Engineer: This site poses a mixed problem. Exposed strand backbone wants hydrogen-bonding partners, yet it lies beside a greasy patch and charges of both signs. A binder has to cover the grease without stranding the polar groups. The target is the cupin type-2 domain-containing protein from Methanocella arvoryzae, and the binder is an 80-residue minibinder. Everything we discuss, structures and outcomes alike, is computed by prediction at the binding interface, not measured.

Target sequence: MSDMMETPIYKGKPPAVHNVDDYRRGLRNRPNESTIEVTAQHKVDLWTIMPGLTMPEHLHPGSECVLLVIDGRGDITIAGQTSDLKKGSLTIIPPHAHHSVRNTGPDPLVILTTQGPGPFETRVEESPGSEKIY

Starting binder sequence: MRRRRRSRSEFLRNKLLDDADNLHNHAARDDPDLPAYYRDLRAQVRRAIESNDPDLRRLYRVLQRAWQEYVERLERRRRR

Structure prediction before any mutation:
């Protein structure tokens, strides 16, 4: 068995493969957050925001958030700057940056987010020195 | 337009519900031998929401810590 030297390959349990559409959940009166997977490095969620609803302003200390629009349209405000969102839109929200998301379209706004690294905290109160354009 | 206390309280309430449900559901999916603590925590959160408990911020902090501890537990198990 001379060729059975150590091989630096993954030997743990095979990870699951997910279809993000299985996590859609429309709620009449608020956005829904469905957690798909979590590790020390990433928390992966699918948000479903029905027409006319808003994900209120919040921030994540210590975690960067990658946000990808799977379906629908709306806008996002990050650190006071508002940008349009449509299917395929992608942005990275820095740690400590206040952000909010609005569904401005007639269909569900479906957003995949990944946050990392842990811990995965959400703060809804204003931080010192926060100024917002609304 | 100024942010309103009611709007922020409602977001925290909804975040509590989602975090509690997602923690429980992920734990039940990933490891059926996990302690009943996660089931009991979800029930506690749901009762507090239903009763309009004014101390939701303390409960939110407890839940955030439970998530962090759960993630650390998962990482130890996945590395084995």
């Amino acid at each position: 068995m001379s060729d059975m030297m150590e091989t630096p390959i993954y030997k743990g349990k095979p990870p699951a493969v997910h279809n993000v559409d299985d996590y859609r959940r429309g709620l009449r009166n608020r956005p829904n957050e469905s957690t798909i997977e979590v590790t020390a490095q990433h928390k992966v969620d699918l948000w479903t925001i029905m027409p006319g609803l808003t994900m209120p302003e919040h921030l994540h200390p210590g975690s960067e958030c990658v946000l990808l629009v799977i379906d629908g349209r709306g806008d996002i405000t990050i650190a006071g700057q508002t940008s349009d969102l449509k299917k395929g839109s992608l942005t990275i929200i820095p740690p400590h940056a206040h952000h909010s998301v609005r569904n401005t379209g007639p269909d569900p706004l479906v957003i995949l987010t990944t946050q990392g690294p842990g811990p995965f905290e959400t703060r809804v109160e204003e931080s010192p020195g926060s100024e917002k354009i609304y | 337009m100024r942010r309103r206390r009611r709007s922020r309280s409602e977001f925290l309430r909804n975040k509590l519900l989602d975090d509690a449900d997602n923690l429980h559901n992920h734990a039940a999916r990933d490891d059926p031998d996990l302690p009943a603590y996660y089931r009991d925590l979800r029930a506690q959160v749901r009762r507090a929401i239903e009763s309009n408990d004014p101390d939701l911020r303390r409960l939110y902090r407890v839940l955030q810590r439970a998530w962090q501890e759960y993630v650390e537990r998962l990482e130890r198990r996945r590395r084995r």

Where does the starting binder make contact?

Analyst: Mostly through its first and third helices. Helix 1 runs from the greasy patch around the target's Met55, Pro56 and Val124 to the strand from Glu33 to Val38. Helix 3 covers Val38 to Ala40. This design is the first incumbent.

Engineer: The first mutant combines phenylalanine 11 to tyrosine, leucine 74 to phenylalanine and glutamate 75 to glutamine. What is at stake?

Analyst: Phe11, on helix 1, lies against the target's Met55, Pro56, His58 and Val124. On helix 3, Leu74 grazes Val38, while the Glu75 side chain hydrogen-bonds to the backbone of Ala40. The mutant is predicted to bind worse, so the incumbent stays. Tyr11 keeps its neighbours and adds Trp47, but Gln75 loses the Ala40 bond. That loss may contribute, though the whole pose shifts and no single change can be blamed.

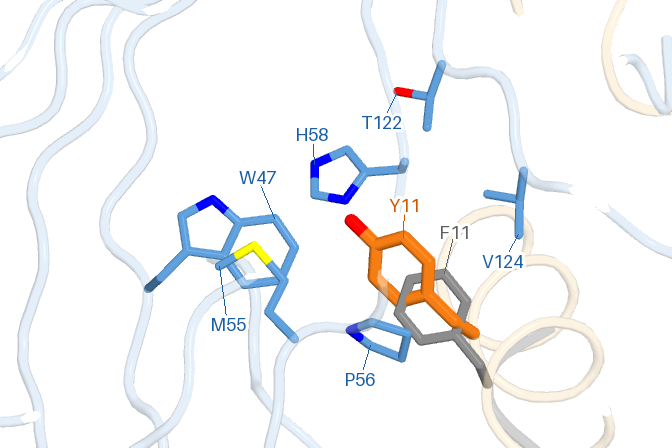
Phenylalanine 11 to tyrosine, with the old side chain gray, the new one orange, and target residues including Met55, Pro56 and Val124 blue. Throughout, dashed lines are the polar contacts of just the one model drawn; a bond that most other predictions lack is treated as absent in the text.

Engineer: Next, asparagine 22 to aspartate with glutamine 68 to alanine.

Analyst: Asn22, on helix 1, hydrogen-bonds to the backbone of the target's Glu33 and Thr35. Gln68, on helix 3, only brushes Pro119. The modelled interface is essentially unchanged, and the incumbent stays. Asp22 keeps Thr35 but gives up the Glu33 bond and sits near that like charge, while the binder's Asp19 gains a salt bridge with Lys43. These effects probably offset each other.

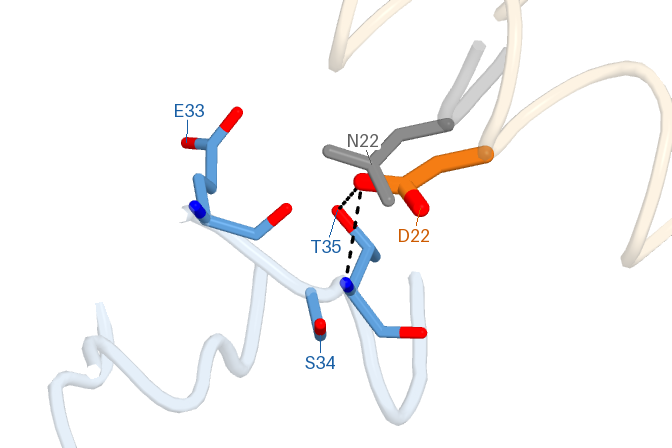
Asparagine 22 to aspartate, beside the target's Glu33, Ser34 and Thr35.

Engineer: Now a single change, tyrosine 60 to lysine.

Analyst: Tyr60, on helix 3, rests against the target's Thr122. The mutant outperforms the incumbent in silico and replaces it. Lys60 forms a salt bridge with Glu121, hydrogen-bonds to the backbone of Thr122 and reaches Tyr134. A positive charge likely suits this acidic neighbour better than a neutral ring does.

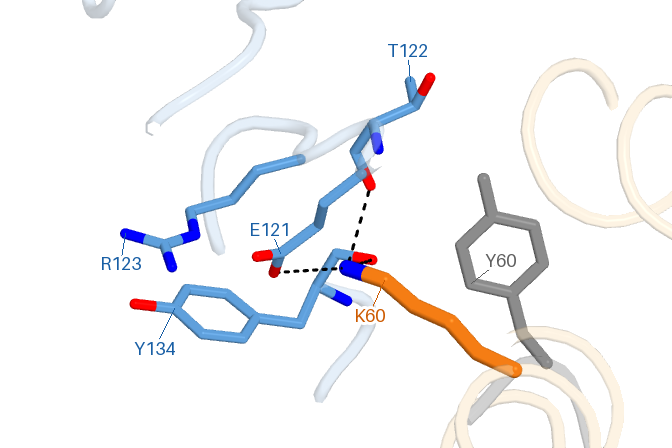
Tyrosine 60 to lysine, with the target's Glu121, Thr122, Arg123 and Tyr134.

Engineer: With Lys60 in place, what about histidine 26 to phenylalanine plus arginine 29 to isoleucine?

Analyst: Both sit on helix 1. His26 hydrogen-bonds to the target's Glu37 and touches Val38; Arg29 bonds to Tyr23 and to the backbone of Ile36. The pair is expected to hurt badly, so the incumbent stays. The model finds no placement worth trusting, so new contacts can't be read. Removing two polar partners at once is a plausible cause, but their shares can't be separated.

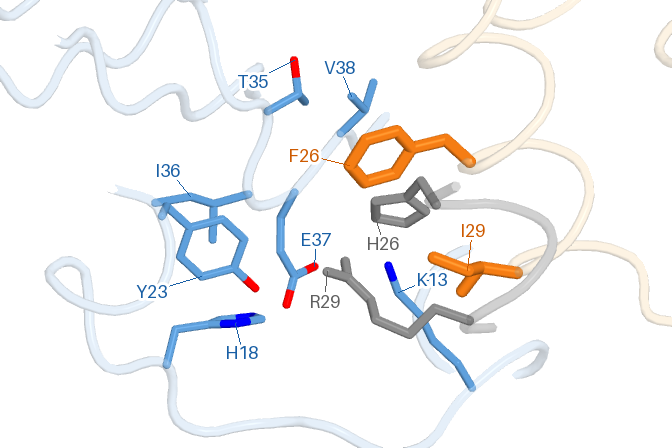
Histidine 26 to phenylalanine and arginine 29 to isoleucine, near target residues including Tyr23, Ile36 and Glu37.

Engineer: Then phenylalanine 11 to leucine, arginine 57 to histidine and tyrosine 70 to lysine.

Analyst: In the incumbent, Phe11 covers Trp47 as well as Met55, Pro56, His58 and Val124. Arg57 grazes Tyr134, and Tyr70 lies against Val38; both are on helix 3. The modelled interface deteriorates sharply, and the incumbent holds. Leu11 retains only Pro56 and Val124, while His57 and Lys70 touch nothing steadily. Leucine's smaller, non-aromatic side chain may cover too little, but three changes came together.

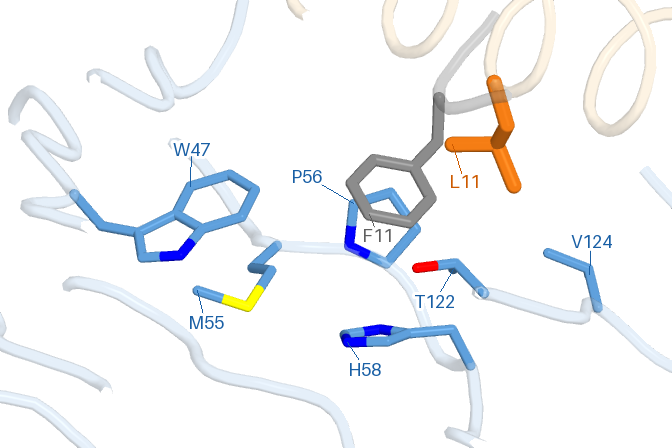
Phenylalanine 11 to leucine, with target residues including Trp47, Met55 and Pro56.

Engineer: A subtler one: aspartate 18 to glutamate, alone.

Analyst: Asp18, on helix 1, has a salt bridge with the target's Arg30 and a hydrogen bond to the backbone of Glu33. The mutant underperforms in silico, leaving the incumbent in place. Glu18 keeps the salt bridge but loses the backbone bond and its close contact with Glu33. Since the charge is the same, the extra length is the likely culprit.

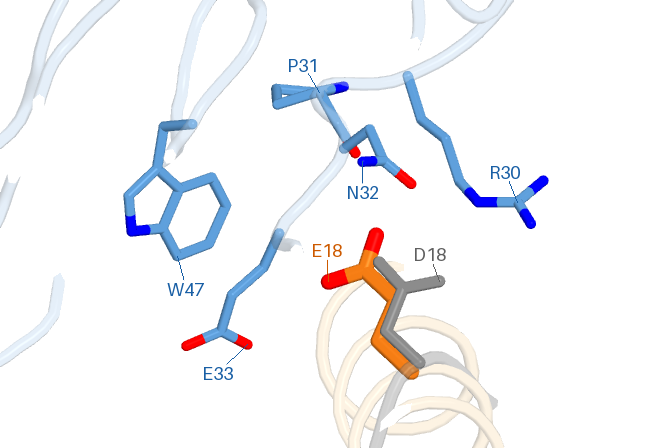
Aspartate 18 to glutamate, beside target residues including Arg30 and Glu33.

Engineer: Back to position 26: histidine 26 to tryptophan, with leucine 56 to methionine.

Analyst: His26 still bonds to Glu37 and touches Val38; Leu56, on helix 3, only skims Ile133. This mutant is predicted to bind far worse, and the incumbent remains. Again the model offers no reliable pose. Tryptophan's bulk may not fit against the strand, though the methionine change clouds that reading.

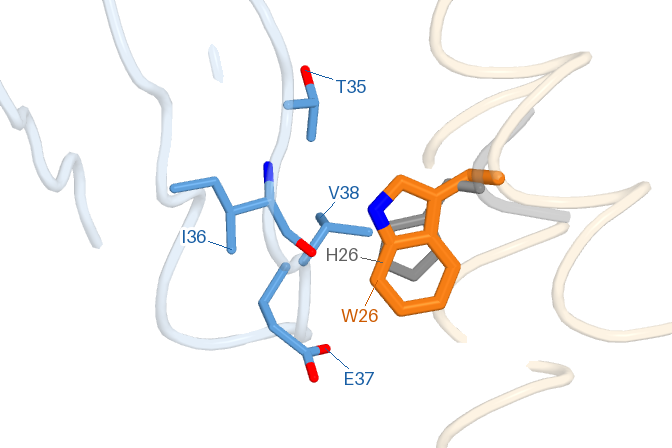
Histidine 26 to tryptophan, near the target's Thr35, Ile36, Glu37 and Val38.

Engineer: What about leucine 12 to phenylalanine and leucine 74 to isoleucine?

Analyst: Leu12, on helix 1, sits against the target's Ile133, and Leu74 grazes Val38. The pair is expected to hurt, so nothing carries forward. Phe12 keeps Ile133 and adds Tyr134, Ile74 loses its light touch, and His26 swaps Glu37 for Thr35 and Ile36. These contacts don't clearly explain the result.

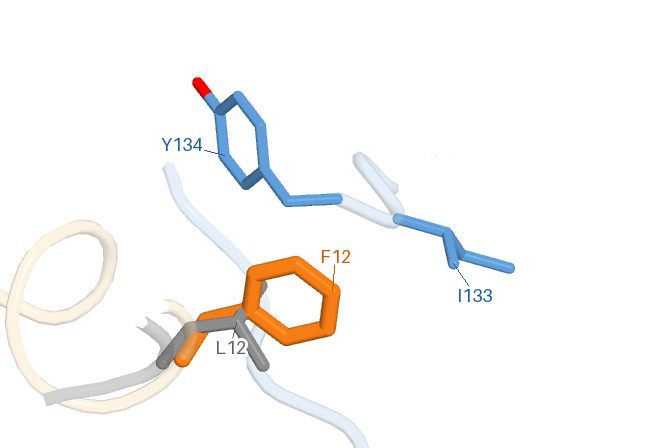
Leucine 12 to phenylalanine, with the target's Ile133 and Tyr134.

Engineer: Next: arginine 46 to glutamate, lysine 60 back to tyrosine, and tryptophan 67 to tyrosine.

Analyst: Arg46, on helix 2, has no steady target contact. Lys60 holds Glu121 and the Thr122 backbone; Trp67, on helix 3, covers Thr35 and Val38. The modelled interface deteriorates, and the incumbent stays. Neither new tyrosine finds a steady contact, the pose shifts, and Asp18 and Asn22 lose their bonds to the Glu33 backbone. Losing the charge at 60 fits the earlier gain there, but it isn't isolated here.

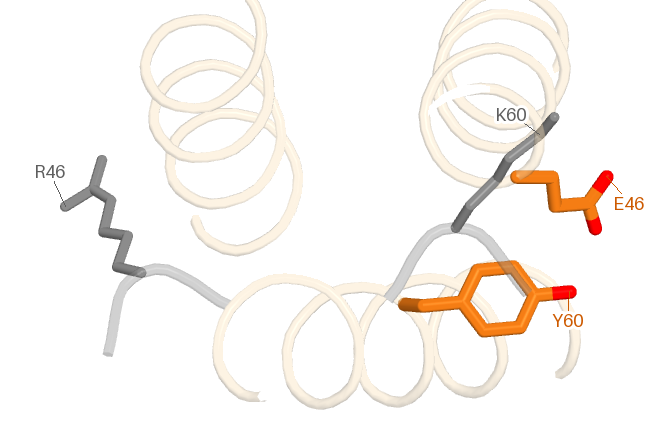
Lysine 60 to tyrosine and arginine 46 to glutamate, with the old binder laid onto the new pose and no target residue close enough to draw.

Engineer: And phenylalanine 11 to tyrosine again, now with lysine 60 to glutamate?

Analyst: Phe11 covers the greasy patch, and Lys60 pairs with Glu121. In silico, the incumbent comes out ahead and is kept. Tyr11 loses Val124 but holds its other neighbours. Glu60 keeps the Thr122 backbone bond but not the salt bridge. Placing negative charge near Glu121 is a likely cost, though both changes may matter.

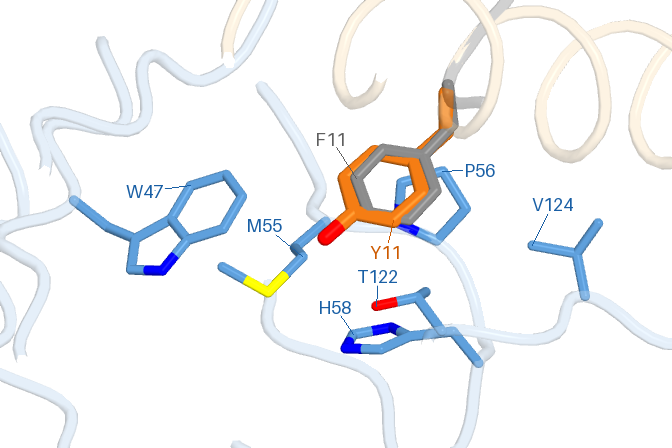
Phenylalanine 11 to tyrosine, with target residues including Trp47, Met55 and Val124.

Engineer: Now phenylalanine 11 to asparagine, leucine 56 to methionine and lysine 60 to leucine.

Analyst: That touches the greasy contact at 11, the light one at 56 and the salt bridge at 60. The mutant is predicted to bind far worse, so the incumbent stands. No trustworthy pose emerges. Asparagine is small and polar for a greasy patch, and leucine can't pair with Glu121; either could contribute.

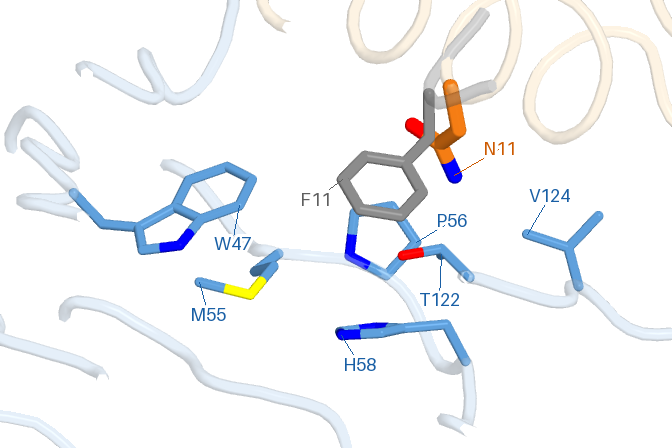
Phenylalanine 11 to asparagine, laid onto the earlier design's pose, with target residues including Met55, Pro56 and His58.

Engineer: Tryptophan 67 to tyrosine returns, this time with serine 9 to alanine.

Analyst: Trp67 covers Thr35 and Val38, while Ser9, in the loop before helix 1, just brushes Ile133. The change is expected to hurt, and the incumbent remains. Tyr67 keeps Val38 and trades Thr35 for Lys43; Ala9 touches nothing steadily, and His26 loses Glu37. The smaller ring may cover the strand less well.

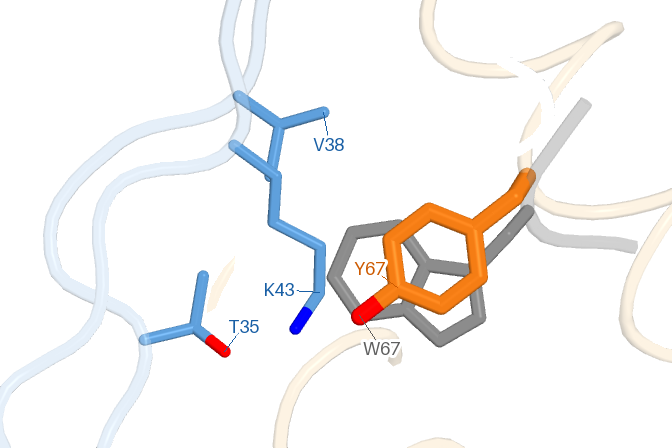
Tryptophan 67 to tyrosine, with the target's Thr35, Val38 and Lys43.

Engineer: Next, asparagine 14 to tryptophan and histidine 26 to leucine.

Analyst: Asn14, on helix 1, rests against Arg30; His26 bonds to Glu37 and touches Val38. The modelled interface improves, and this mutant becomes the incumbent. Trp14 adds Pro31, Trp47 and Pro56, Leu26 meets Thr35 and Val38, and Arg29 gains a salt bridge with Glu37. Broader greasy cover probably helps, though the pose shifts and the two changes aren't separated.

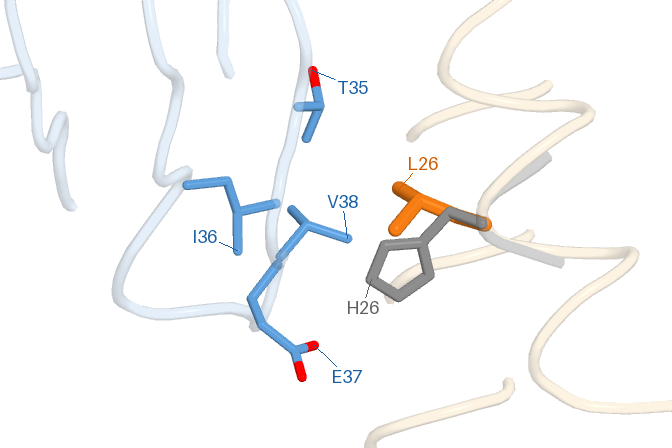
Histidine 26 to leucine, near the target's Thr35, Ile36, Glu37 and Val38.

Engineer: On that background, arginine 2 to serine and glutamine 68 to alanine?

Analyst: Arg2, in the N-terminal loop, has no steady contact, and Gln68 lies against Pro119. The prediction barely moves, so the incumbent stays. Neither new residue makes a steady contact, which suggests that the Pro119 contact contributes little.

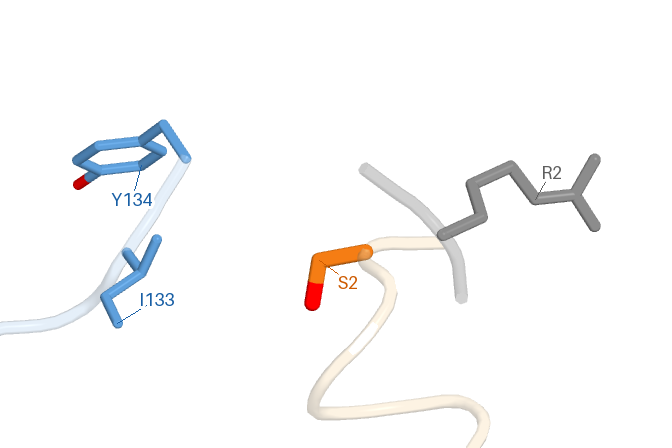
Arginine 2 to serine, with the target's Ile133 and Tyr134.

Engineer: Then arginine 2 to serine, tryptophan 14 back to asparagine, and asparagine 22 to serine.

Analyst: Trp14 spans Arg30, Pro31, Trp47 and Pro56, and Asn22 bonds to the Glu33 and Thr35 backbone. This mutant is predicted to bind worse and is not adopted. Asn14 retains only Arg30, and Ser22 keeps Thr35 but loses Glu33, even as Phe11 regains Trp47 and Met55. Less surface covered at 14 is one likely cost; the shorter side chain at 22 may be another.

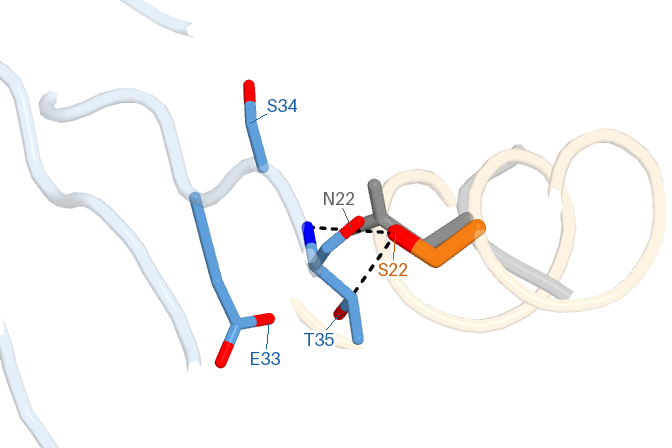
Asparagine 22 to serine, beside the target's Glu33, Ser34 and Thr35.

Engineer: How about methionine 1 to leucine, lysine 60 to leucine and glutamate 75 to valine?

Analyst: Met1 only skims Ile133 and Tyr134. Lys60 pairs with Glu121, and Glu75 bonds to the Ala40 backbone. The modelled interface deteriorates severely, so the incumbent holds. No dependable pose results. Replacing two polar, charged side chains with greasy ones is a plausible cause, but the trio can't be untangled.

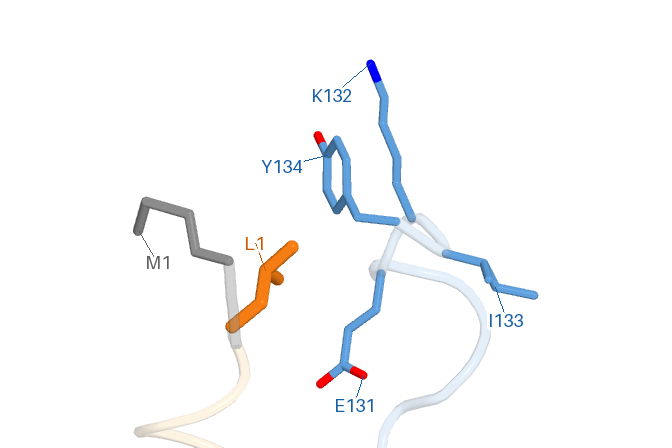
Methionine 1 to leucine, near the target's Glu131, Lys132, Ile133 and Tyr134.

Engineer: And arginine 8 to leucine, glutamate 10 to glutamine and aspartate 30 to lysine?

Analyst: Arg8, in the loop before helix 1, has a salt bridge with Glu57 and a bond to the Glu125 backbone. Glu10 and Asp30, both on helix 1, have no steady contact. The mutant outperforms the incumbent in silico and takes its place. Lys30 forms a salt bridge with Glu37, while Leu8 and Gln10 touch nothing steadily. The pose shifts, and Phe11 regains Trp47 and Met55. The new opposite-charge pairing probably helps, but the credit is shared.

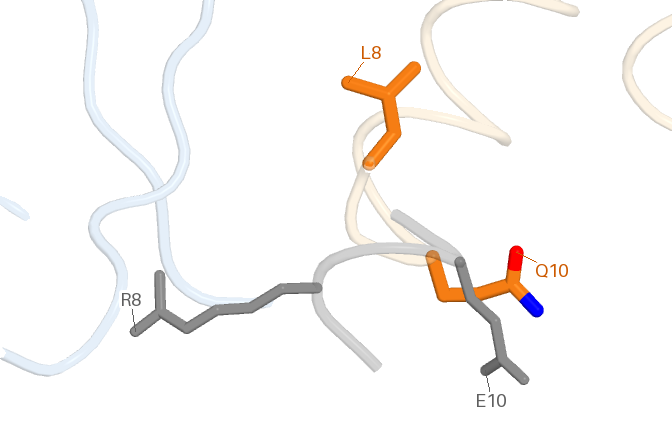
Arginine 8 to leucine and glutamate 10 to glutamine, with the old binder laid onto the new pose and no target residue close enough to draw.

Engineer: So which design finishes as the overall best?

Analyst: That last one, predicted to bind far better than the start. It carries Leu8, Gln10, Trp14, Leu26, Lys30 and Lys60.

Final binder sequence: MRRRRRSLSQFLRWKLLDDADNLHNLAARKDPDLPAYYRDLRAQVRRAIESNDPDLRRLKRVLQRAWQEYVERLERRRRR

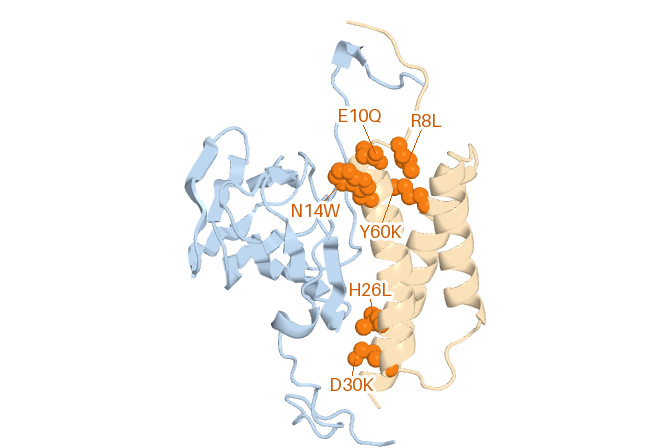
The whole final complex, with the target pale blue, the binder pale orange, and side chains that differ from the start shown as orange spheres.

Engineer: What, then, does this target want from a binder?

Analyst: The predictions favor a large aromatic at 11 for the patch around Met55 and Pro56. Phenylalanine is the safest choice, since tyrosine, leucine and asparagine all appear only in losing mutants, though never alone. Tryptophan at 14 extends that cover over Pro31. Tryptophan at 67 looks better than tyrosine against Thr35 and Val38, again with other changes present.

Along the strand, they favor side chains that bond to exposed backbone. Aspartate at 18 is the clearest case, because glutamate alone is worse. Asparagine at 22 serves Glu33 and Thr35; aspartate is tolerated, while serine appears only in a losing set. Glutamate at 75 serves Ala40, and neither glutamine nor valine shows any benefit. At 26, leucine appears in a winning pair, whereas phenylalanine and tryptophan appear in poor ones.

Charge should oppose charge. Arginine at 29 and lysine at 30 suit the side near Glu37. Lysine at 60 is a clear gain over tyrosine, although its contacts with Glu121 and Thr122 are no longer evident in the final pose. What to avoid is negative or greasy residues at 60, small or polar ones at 11, and trading away a backbone hydrogen bond for bulk.